Q: The target is a DUF3885 domain-containing protein from Listeriaceae, possibly just one domain of it, and the binder is a 69-residue minibinder.

Target sequence: MSKSFETYFSHNFGKLQLEPPLFYHAPVGIRFELGDPAEMDEEIYFKRVNYRAKRLFQEIFEPSDLIYLVVDKDTDSIRRYLKNKNLKYSLSMDSNSRIILKCKIEDLRCIRMLQAILNVDLIRKPRLRGQCWFINTRTNIIFHAYDDRGLDIVGNEASLLRSLYTQYQDWILDYDRAQIDHYFIE

Starting binder: MTPEERRKLREQLEKMRLRLERMLARARKEPHEYYREGGGPYDNDSYIAYLEYLLEQAIEQKRAVEAEE

Modelled complex:
């Protein structure tokens, strides 16, 4: 099981390490801003973080998509986000101790899981501390929400990310705009 | 501004201040984990400076609201 994932990942991403920050090391990617530090209204702040993360996730994943969900060591249990309690997963039994789940998006309560990831630094409940990577095996796109500041969407082919780049211009992190534009503007 | 509007503004500024303090603590504790590596105009030090600026603005605005009371 973990050997199957390592074969898949090495084939599609080479020596890329699943470690933050993915954007600077992946073949192509986009960084998106979630929270607005200047927002005075805390409820509007929360709504923007959750709305942007949900919209971007839904652009990348369809219910029937087959994914790898990789859960970093020392991450909180993901059991409450499994719709099917009989889903099989493998463990990386070396020093990294990652959980690797191959499933369909529809097998997970993905939006609830995403909200729990973002809630950690928003001081809201429930919380899911740790790192989770959602990897679409159809498109070879990796989704990683760090926290309420932002998220990375990376891949191995710019053409598969171009629609996302075009549609969500206003959400692209300004700091990295020039490098991101370089991937997509000829 | 009515007294009720002033109270709500003060509460919003206090919630913003607390969030900015959490964001600063996080950025200072783990400066490279989720960022902005070098090469652009906004590295982690620039991000911290921006958050410090926003925090100062929230404090100044809260003081102004309190002074009108």
């Amino acid at each position: 099981m973990s050997k199957s994932f390592e074969t898949y990942f090495s084939h599609n991403f080479g020596k890329l390490q699943l470690e933050p920050p993915l954007f600077y090391h992946a073949p192509v990617g986009i960084r998106f801003e979630l929270g607005d530090p200047a927002e005075m209204d805390e409820e509007i702040y929360f709504k923007r973080v959750n709305y942007r993360a949900k919209r971007l996730f839904q652009e990348i994943f369809e219910p029937s998509d087959l994914i790898y969900l990789v859960v970093d060591k020392d991450t909180d249990s993901i059991r409450r986000y499994l719709k099917n309690k009989n889903l099989k997963y493998s463990l990386s039994m070396d020093s990294n101790s990652r959980i690797i789940l191959k499933c369909k998006i529809e097998d997970l309560r993905c939006i609830r899981m995403l909200q729990a990831i973002l809630n950690v630094d928003l001081i809201r409940k429930p919380r899911l501390r740790g790192q989770c990577w959602f990897i679409n095996t159809r498109t070879n796109i990796i989704f990683h929400a760090y926290d309420d500041r932002g998220l990375d969407i990376v891949g191995n082919e710019a053409s598969l990310l171009r629609s996302l780049y075009t549609q969500y211009q206003d959400w692209i992190l300004d700091y990295d705009r020039a490098q991101i534009d370089h991937y997509f503007i000829e | 501004m009515t007294p009720e509007e002033r109270r709500k503004l003060r509460e919003q500024l206090e919630k913003m201040r607390l969030r900015l303090e959490r964001m600063l603590a996080r950025a200072r504790k783990e400066p490279h984990e989720y960022y902005r590596e070098g090469g652009g105009p906004y590295d982690n030090d620039s991000y911290i400076a921006y958050l410090e600026y926003l925090l100062e603005q929230a404090i100044e605005q809260k003081r102004a609201v309190e002074a009108e009371e």

Where do they meet?

A: The site includes a target loop carrying P37, A38 and M40, the helical residues E42 and Y45, and a charged patch around D121, D147 and R149. All structures and outcomes here are computed, not measured.

Q: How does the first trial, Q12V+R19K+Y34R, compare with the starting binder?

A: It is far inferior by the score. In helix 1, binder Q12 originally hydrogen-bonds to target D41, while R19 bonds to the target loop's backbone and pairs with E42. Binder Y34, in helix 2, only grazes the target. The variant cannot be placed reliably, so the cause is unclear, and the start remains the parent sequence.

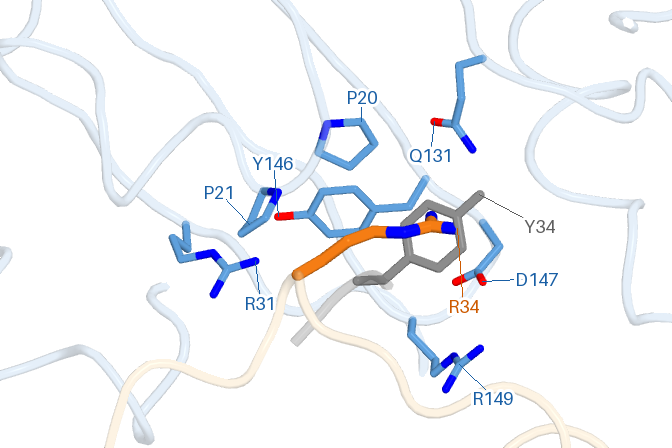
Y34R near target P20, R31 and Y146, with the old side chain gray, the new one orange and target residues blue. The close-ups each come from a single predicted structure, whose polar contacts are dashed; the text goes by what most predictions agree on, which may be fewer bonds.

Q: What about L9M+R22L+L54D?

A: The predicted effect is strongly negative. In the parent sequence, L9 rests on target M40, R22 forms a salt bridge with target E42, and L54 in helix 3 covers target P37 and A38. No dependable pose emerges, but aspartate plausibly suits that nonpolar surface poorly.

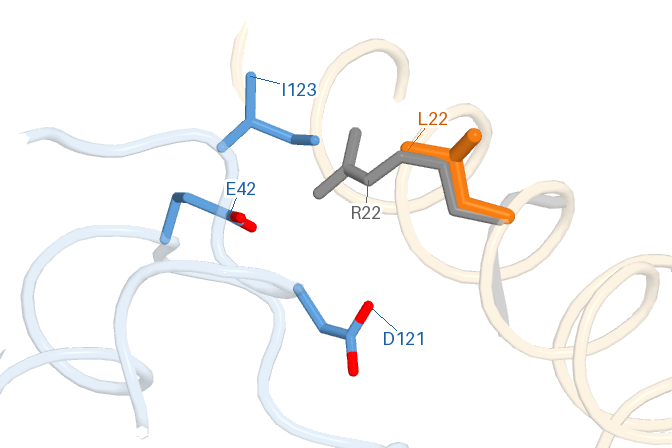
R22L laid onto the earlier pose, beside target E42, D121 and I123.

Q: And E37S+D43N+S46K?

A: This variant is superior by the score and becomes the parent sequence. Binder position 37, in helix 2, trades a backbone hydrogen bond to target Y175 for a light touch on Y24, while binder N43 and K46 make no lasting contact. Elsewhere, binder E30 gains a salt bridge with target R149. Reduced negative charge may suit this acid-rich site, though no single mutation can be credited.

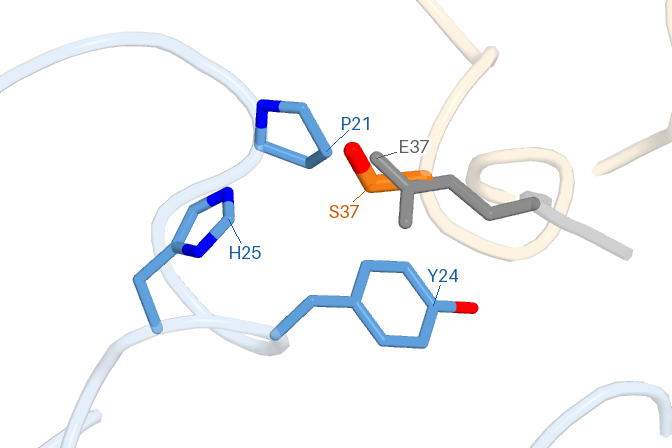
E37S with target P21, Y24 and H25.

Q: What does L20V+G39Y+L51S do?

A: It has a large negative predicted effect. Beforehand, binder L51 lies against target P37, L20 grazes the same proline, and G39 brushes target Y24. The variant has no trustworthy pose. Smaller side chains may uncover the proline, or tyrosine may crowd helix 2.

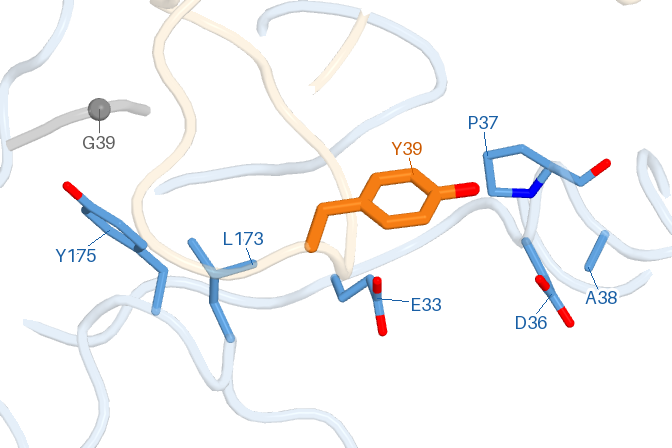
G39Y laid onto the earlier pose, near target E33, P37 and Y175.

Q: How does R26F+Y34E+Y42E fare?

A: By the score, it is far inferior. Binder R26, in helix 1, forms salt bridges with target D121 and D147, whereas phenylalanine hardly reaches that patch. Binder position 34 loses its contact with target P20, loop position 42 stays unengaged, and the pose shifts. An aromatic ring may fit badly among these charges.

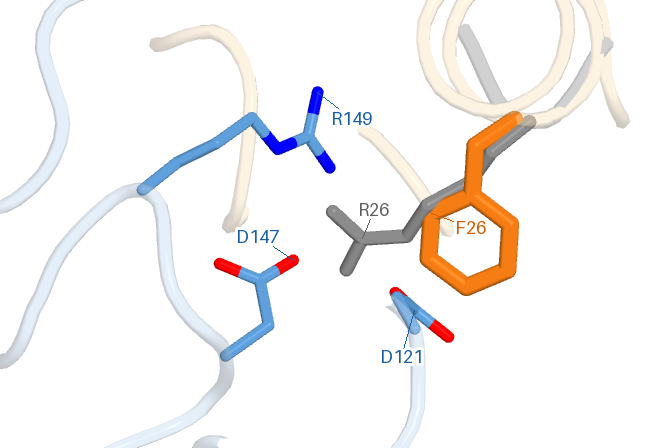
R26F near target D121, D147 and R149, with the old binder laid onto the new pose.

Q: What happens with Q12N+R19Q+P41E?

A: The predicted effect is large and negative. The parent sequence sets Q12 against target M40 and R19 against Y45 and the target loop's backbone, while P41 skims target Y175. The variant's placement is uncertain. Shorter side chains might fall short of their partners, and losing proline might loosen the binder's loop.

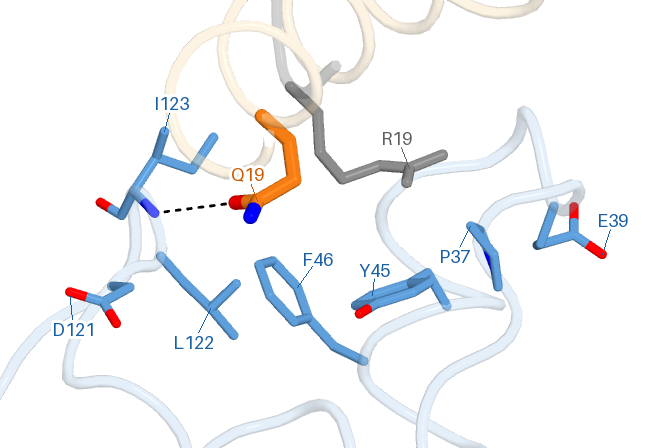
R19Q with target P37, E39 and Y45.

Q: And the trial of L13Q+R22K+Y50D?

A: It is far inferior by the score. Binder L13 and Y50 normally cover target M40 and P37, and R22 hydrogen-bonds to the backbone of target L122. Without a reliable new pose, one can only infer that making two hydrophobic contacts polar is costly.

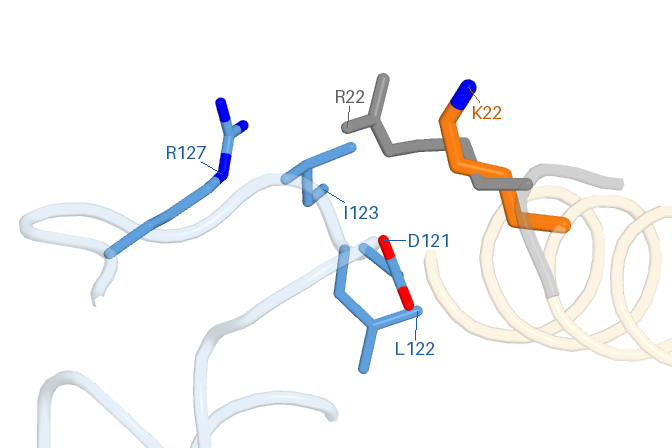
R22K with target L122, I123 and R127.

Q: What comes of Q12M+R26I+S37G?

A: The score is about level, so the parent sequence stays. Binder M12 keeps the contact with target M40, and G37 remains marginal. Binder I26 still leans on target D121 but cannot form salt bridges, which suggests that arginine's charge is dispensable in this combination.

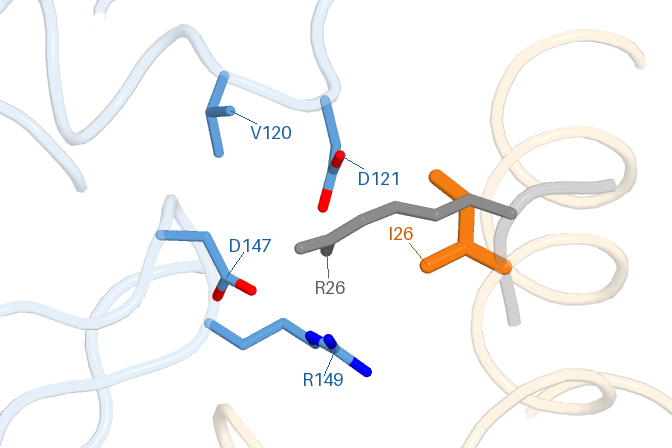
R26I with target D121, D147 and R149.

Q: How about R22K+S37A+Y42Q?

A: The predicted effect is neutral, and nothing is kept. Binder K22 retains contact with target I123 but drops the bond to L122. Binder A37 hardly meets the target, and position 42 stays free. Since R22K is tolerated here, L13Q or Y50D more likely explains the earlier decline.

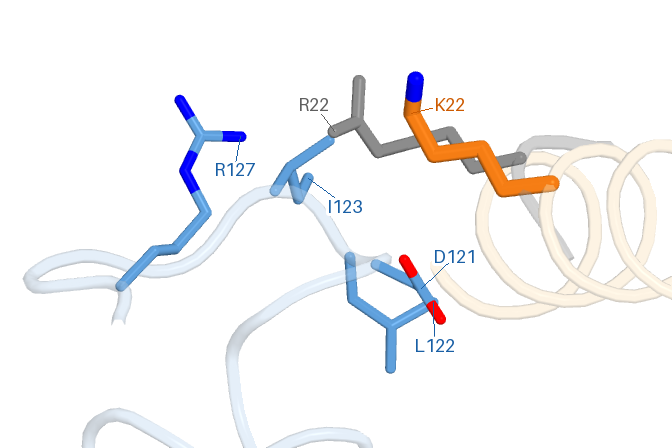
R22K beside target D121, L122 and I123.

Q: What follows from E30N+Y35H+L51E?

A: A strongly negative predicted effect. In the parent sequence, loop residue E30 pairs with target R149, Y35 lies against that arginine, and L51 meets target P37. The new pose is unresolved. This is the second polar replacement of binder L51 to accompany a steep drop, hinting that it needs to be hydrophobic.

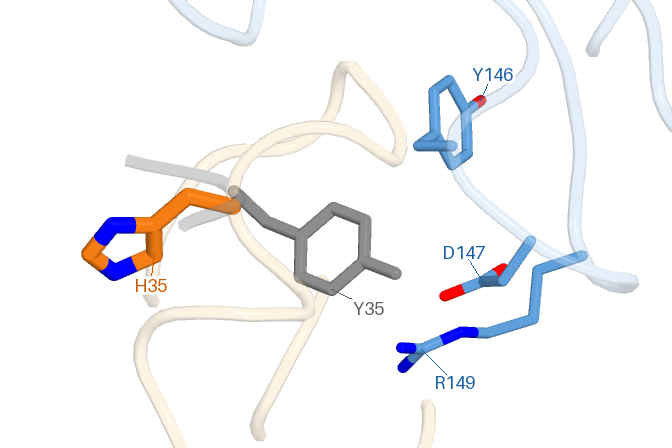
Y35H laid onto the earlier pose, near target Y146, D147 and R149.

Q: Where does L20F+Y34N+Y50D land?

A: It is far inferior by the score, with no credible pose. Binder L20 and Y50 previously meet target P37, the leucine only lightly, and Y34 rests on target P20. Y50D again swaps a ring for a charge beside proline, making it a suspect, though it is not isolated.

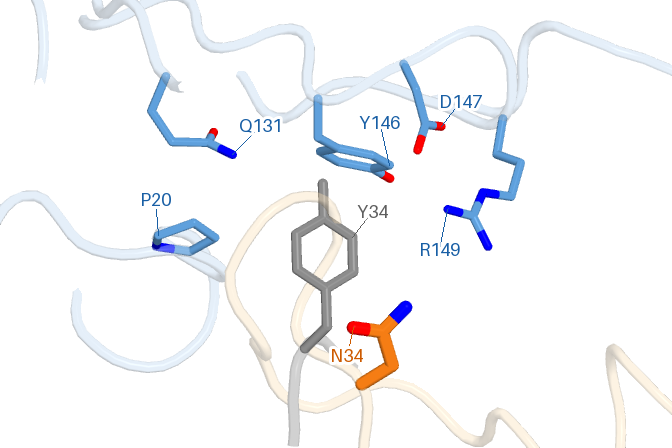
Y34N laid onto the earlier pose, near target P20, Q131 and Y146.

Q: What about M23F+Y34P+R36H?

A: The predicted effect is positive, and all three mutations enter the parent sequence. In helix 1, M23 touches target P37, whereas F23 lies against target Y45 and L122, natural partners for an aromatic ring. Binder P34 gives up target P20, and the previously unengaged position 36 gains a backbone hydrogen bond to target R31. These gains may outweigh the contacts binder R19 loses with target P37 and Y45.

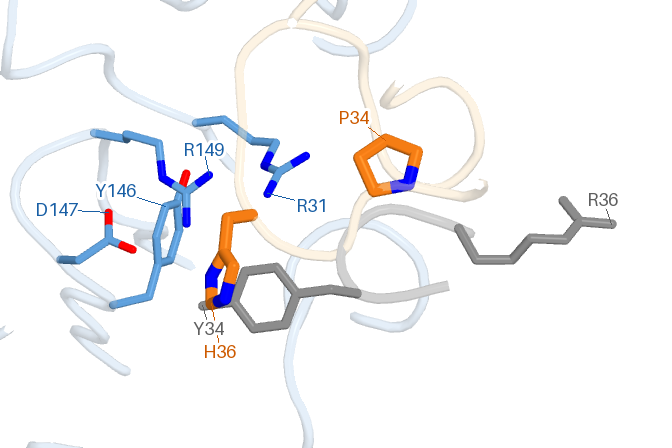
R36H and Y34P near target R31, Y146 and R149, with the old binder laid onto the new pose.

Q: How does R26F+S37E+Q61M compare?

A: By the score, it is far inferior. Binder F26 touches target R149 but forfeits the salt bridges to D121 and D148. Binder positions 37 and 61 make little contact before or after. The pose moves, and binder F23 leaves target L122, again suggesting that phenylalanine at position 26 is disruptive.

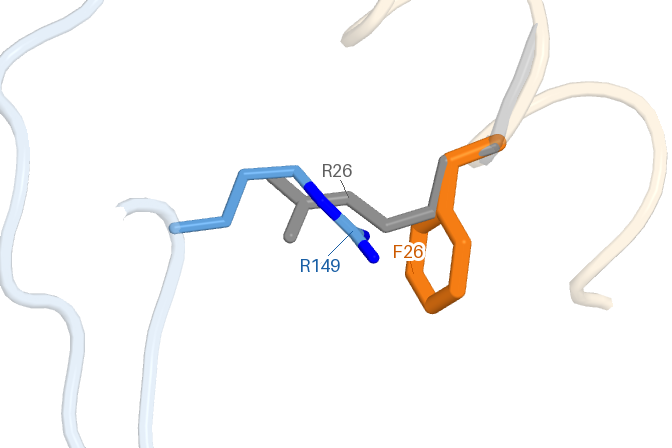
R26F beside target R149, with the old binder laid onto the new pose.

Q: And M16Y+Y53E+Q61M?

A: It is superior by the score and becomes the parent sequence. In helix 1, Y16 keeps methionine's contacts with target A38 and M40, adds E39, and hydrogen-bonds to the backbone of P37. In helix 3, M61 settles onto target M40, which glutamine only brushes, while position 53 stays off the interface. Binder L9, Q12 and L13 lose their packing against that methionine. Tyrosine's ring and hydroxyl seem suited to this loop, but the credit belongs to the set.

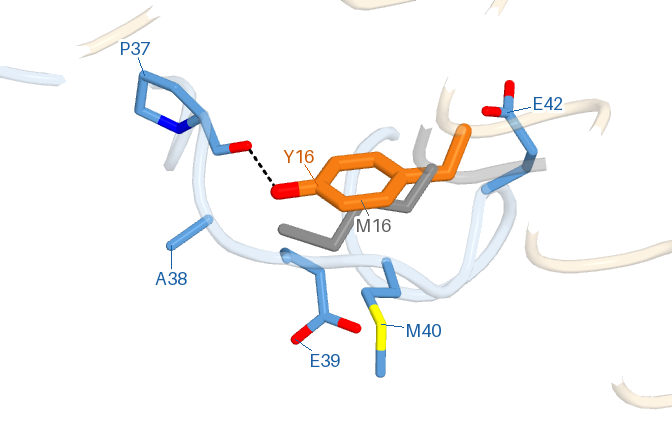
M16Y with target P37, A38, E39 and M40.

Q: What does R10I+L18R+R63A change?

A: The score is essentially unchanged, and the parent sequence stands. None of these helical positions holds a target contact before or after. Losses elsewhere, including binder Q12's hydrogen bond to target D41, appear to cost little.

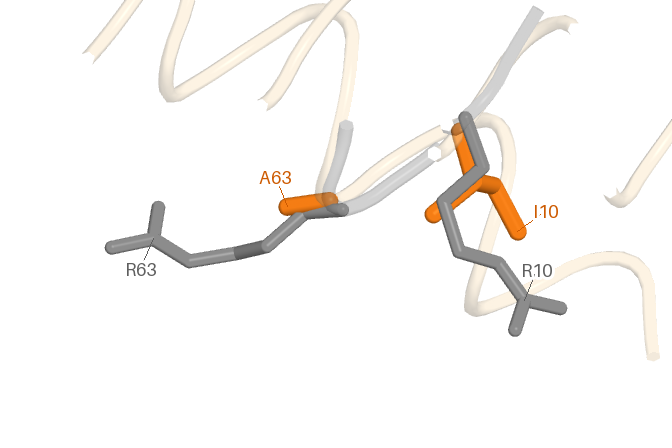
R10I and R63A, with no target residue near enough to draw.

Q: How does E30H+Y42E+R63A turn out?

A: Its predicted effect is neutral, so it is not carried forward. Binder position 30 loses its salt bridge with target R149, position 42 lets go of target E33 and L173, and position 63 stays unengaged. In the shifted pose, binder P34, Y35 and H36 reach target P21, Y146 and R149, perhaps compensating.

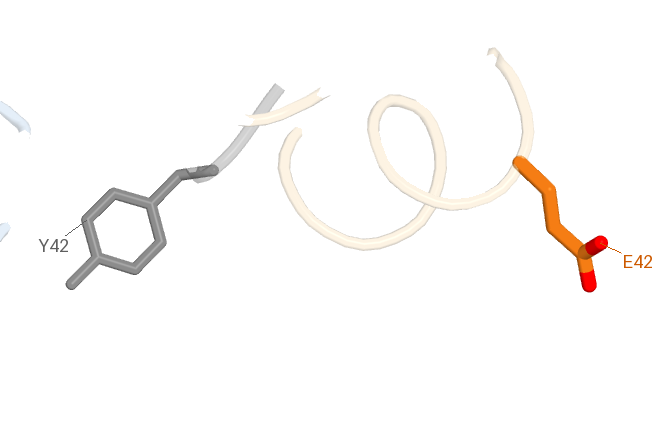
Y42E with the old binder laid onto the new pose and no target residue near enough to draw.

Q: What about R26S+S37V+P41G?

A: It is inferior by the score. Binder S26 hydrogen-bonds to target D121 in place of arginine's salt bridges with D121, D147 and D148. Binder G41 loses proline's packing on target Y146, R149 and L173, V37 adds only glancing contact, and the pose shifts. Either loss could explain the decline.

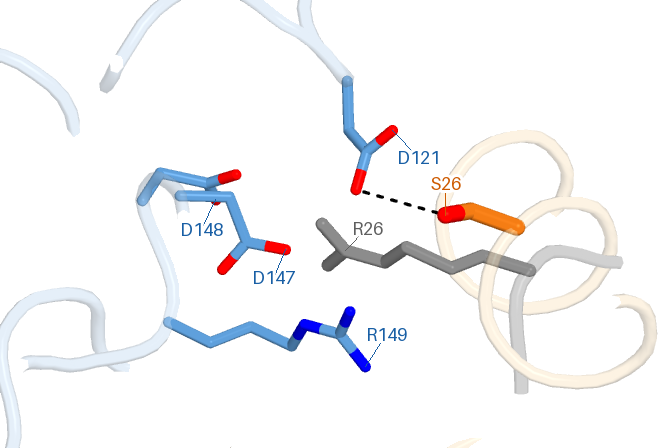
R26S with target D121, D147, D148 and R149.

Q: And Q12M+R19K+N44H?

A: It roughly ties with the parent sequence and is not adopted. Binder M12 exchanges a hydrogen bond to target D41 for packing on M40, and binder H44 loses a faint touch on target Y175. In a shifted pose, binder K19 leaves target E42 and Y45 but still bonds to the loop's backbone, which may be enough here.

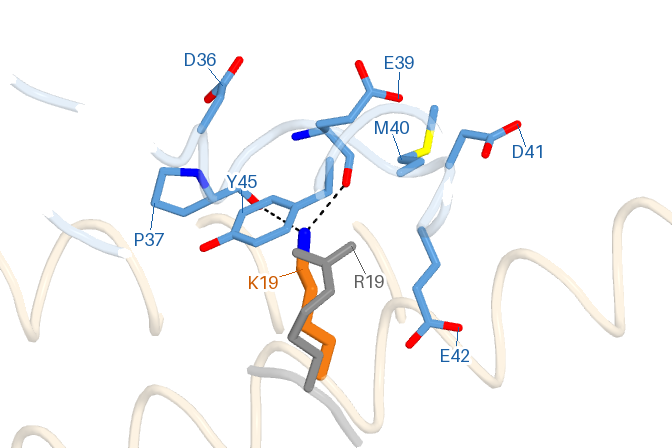
R19K with target P37, E39, E42 and Y45.

Q: Which design is best overall?

A: The one combining E37S+D43N+S46K, M23F+Y34P+R36H and M16Y+Y53E+Q61M. It is far superior to the start by the score, and its interface is predicted with confidence.

Final binder: MTPEERRKLREQLEKYRLRLERFLARARKEPHEPYHSGGGPYNNDKYIAYLEELLEQAIEMKRAVEAEE

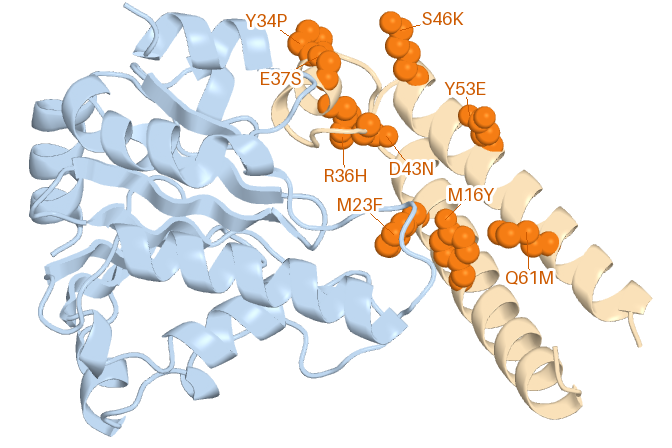
The final complex, with the target pale blue, the binder pale orange and side chains that differ from the start as orange spheres.

Q: What does this target want from a binder?

A: The predictions favor hydrophobic cover for target P37, A38 and M40, supplied by binder Y50, L51, L54 and M61. Along helix 1, they favor tyrosine at 16 and a long hydrogen-bond donor at 19 against the target loop, with phenylalanine at 23 against target Y45 and L122. Binder R26 suits the acidic patch, although isoleucine is tolerated in one combination, and binder P41 fits against target Y146, R149 and L173. The contacts of binder Q12, E30 and Y42 look replaceable.

The predictions disfavor small polar or acidic replacements at binder positions 50, 51 and 54, and phenylalanine at 26. Because every trial combines mutations, each of these preferences remains an inference.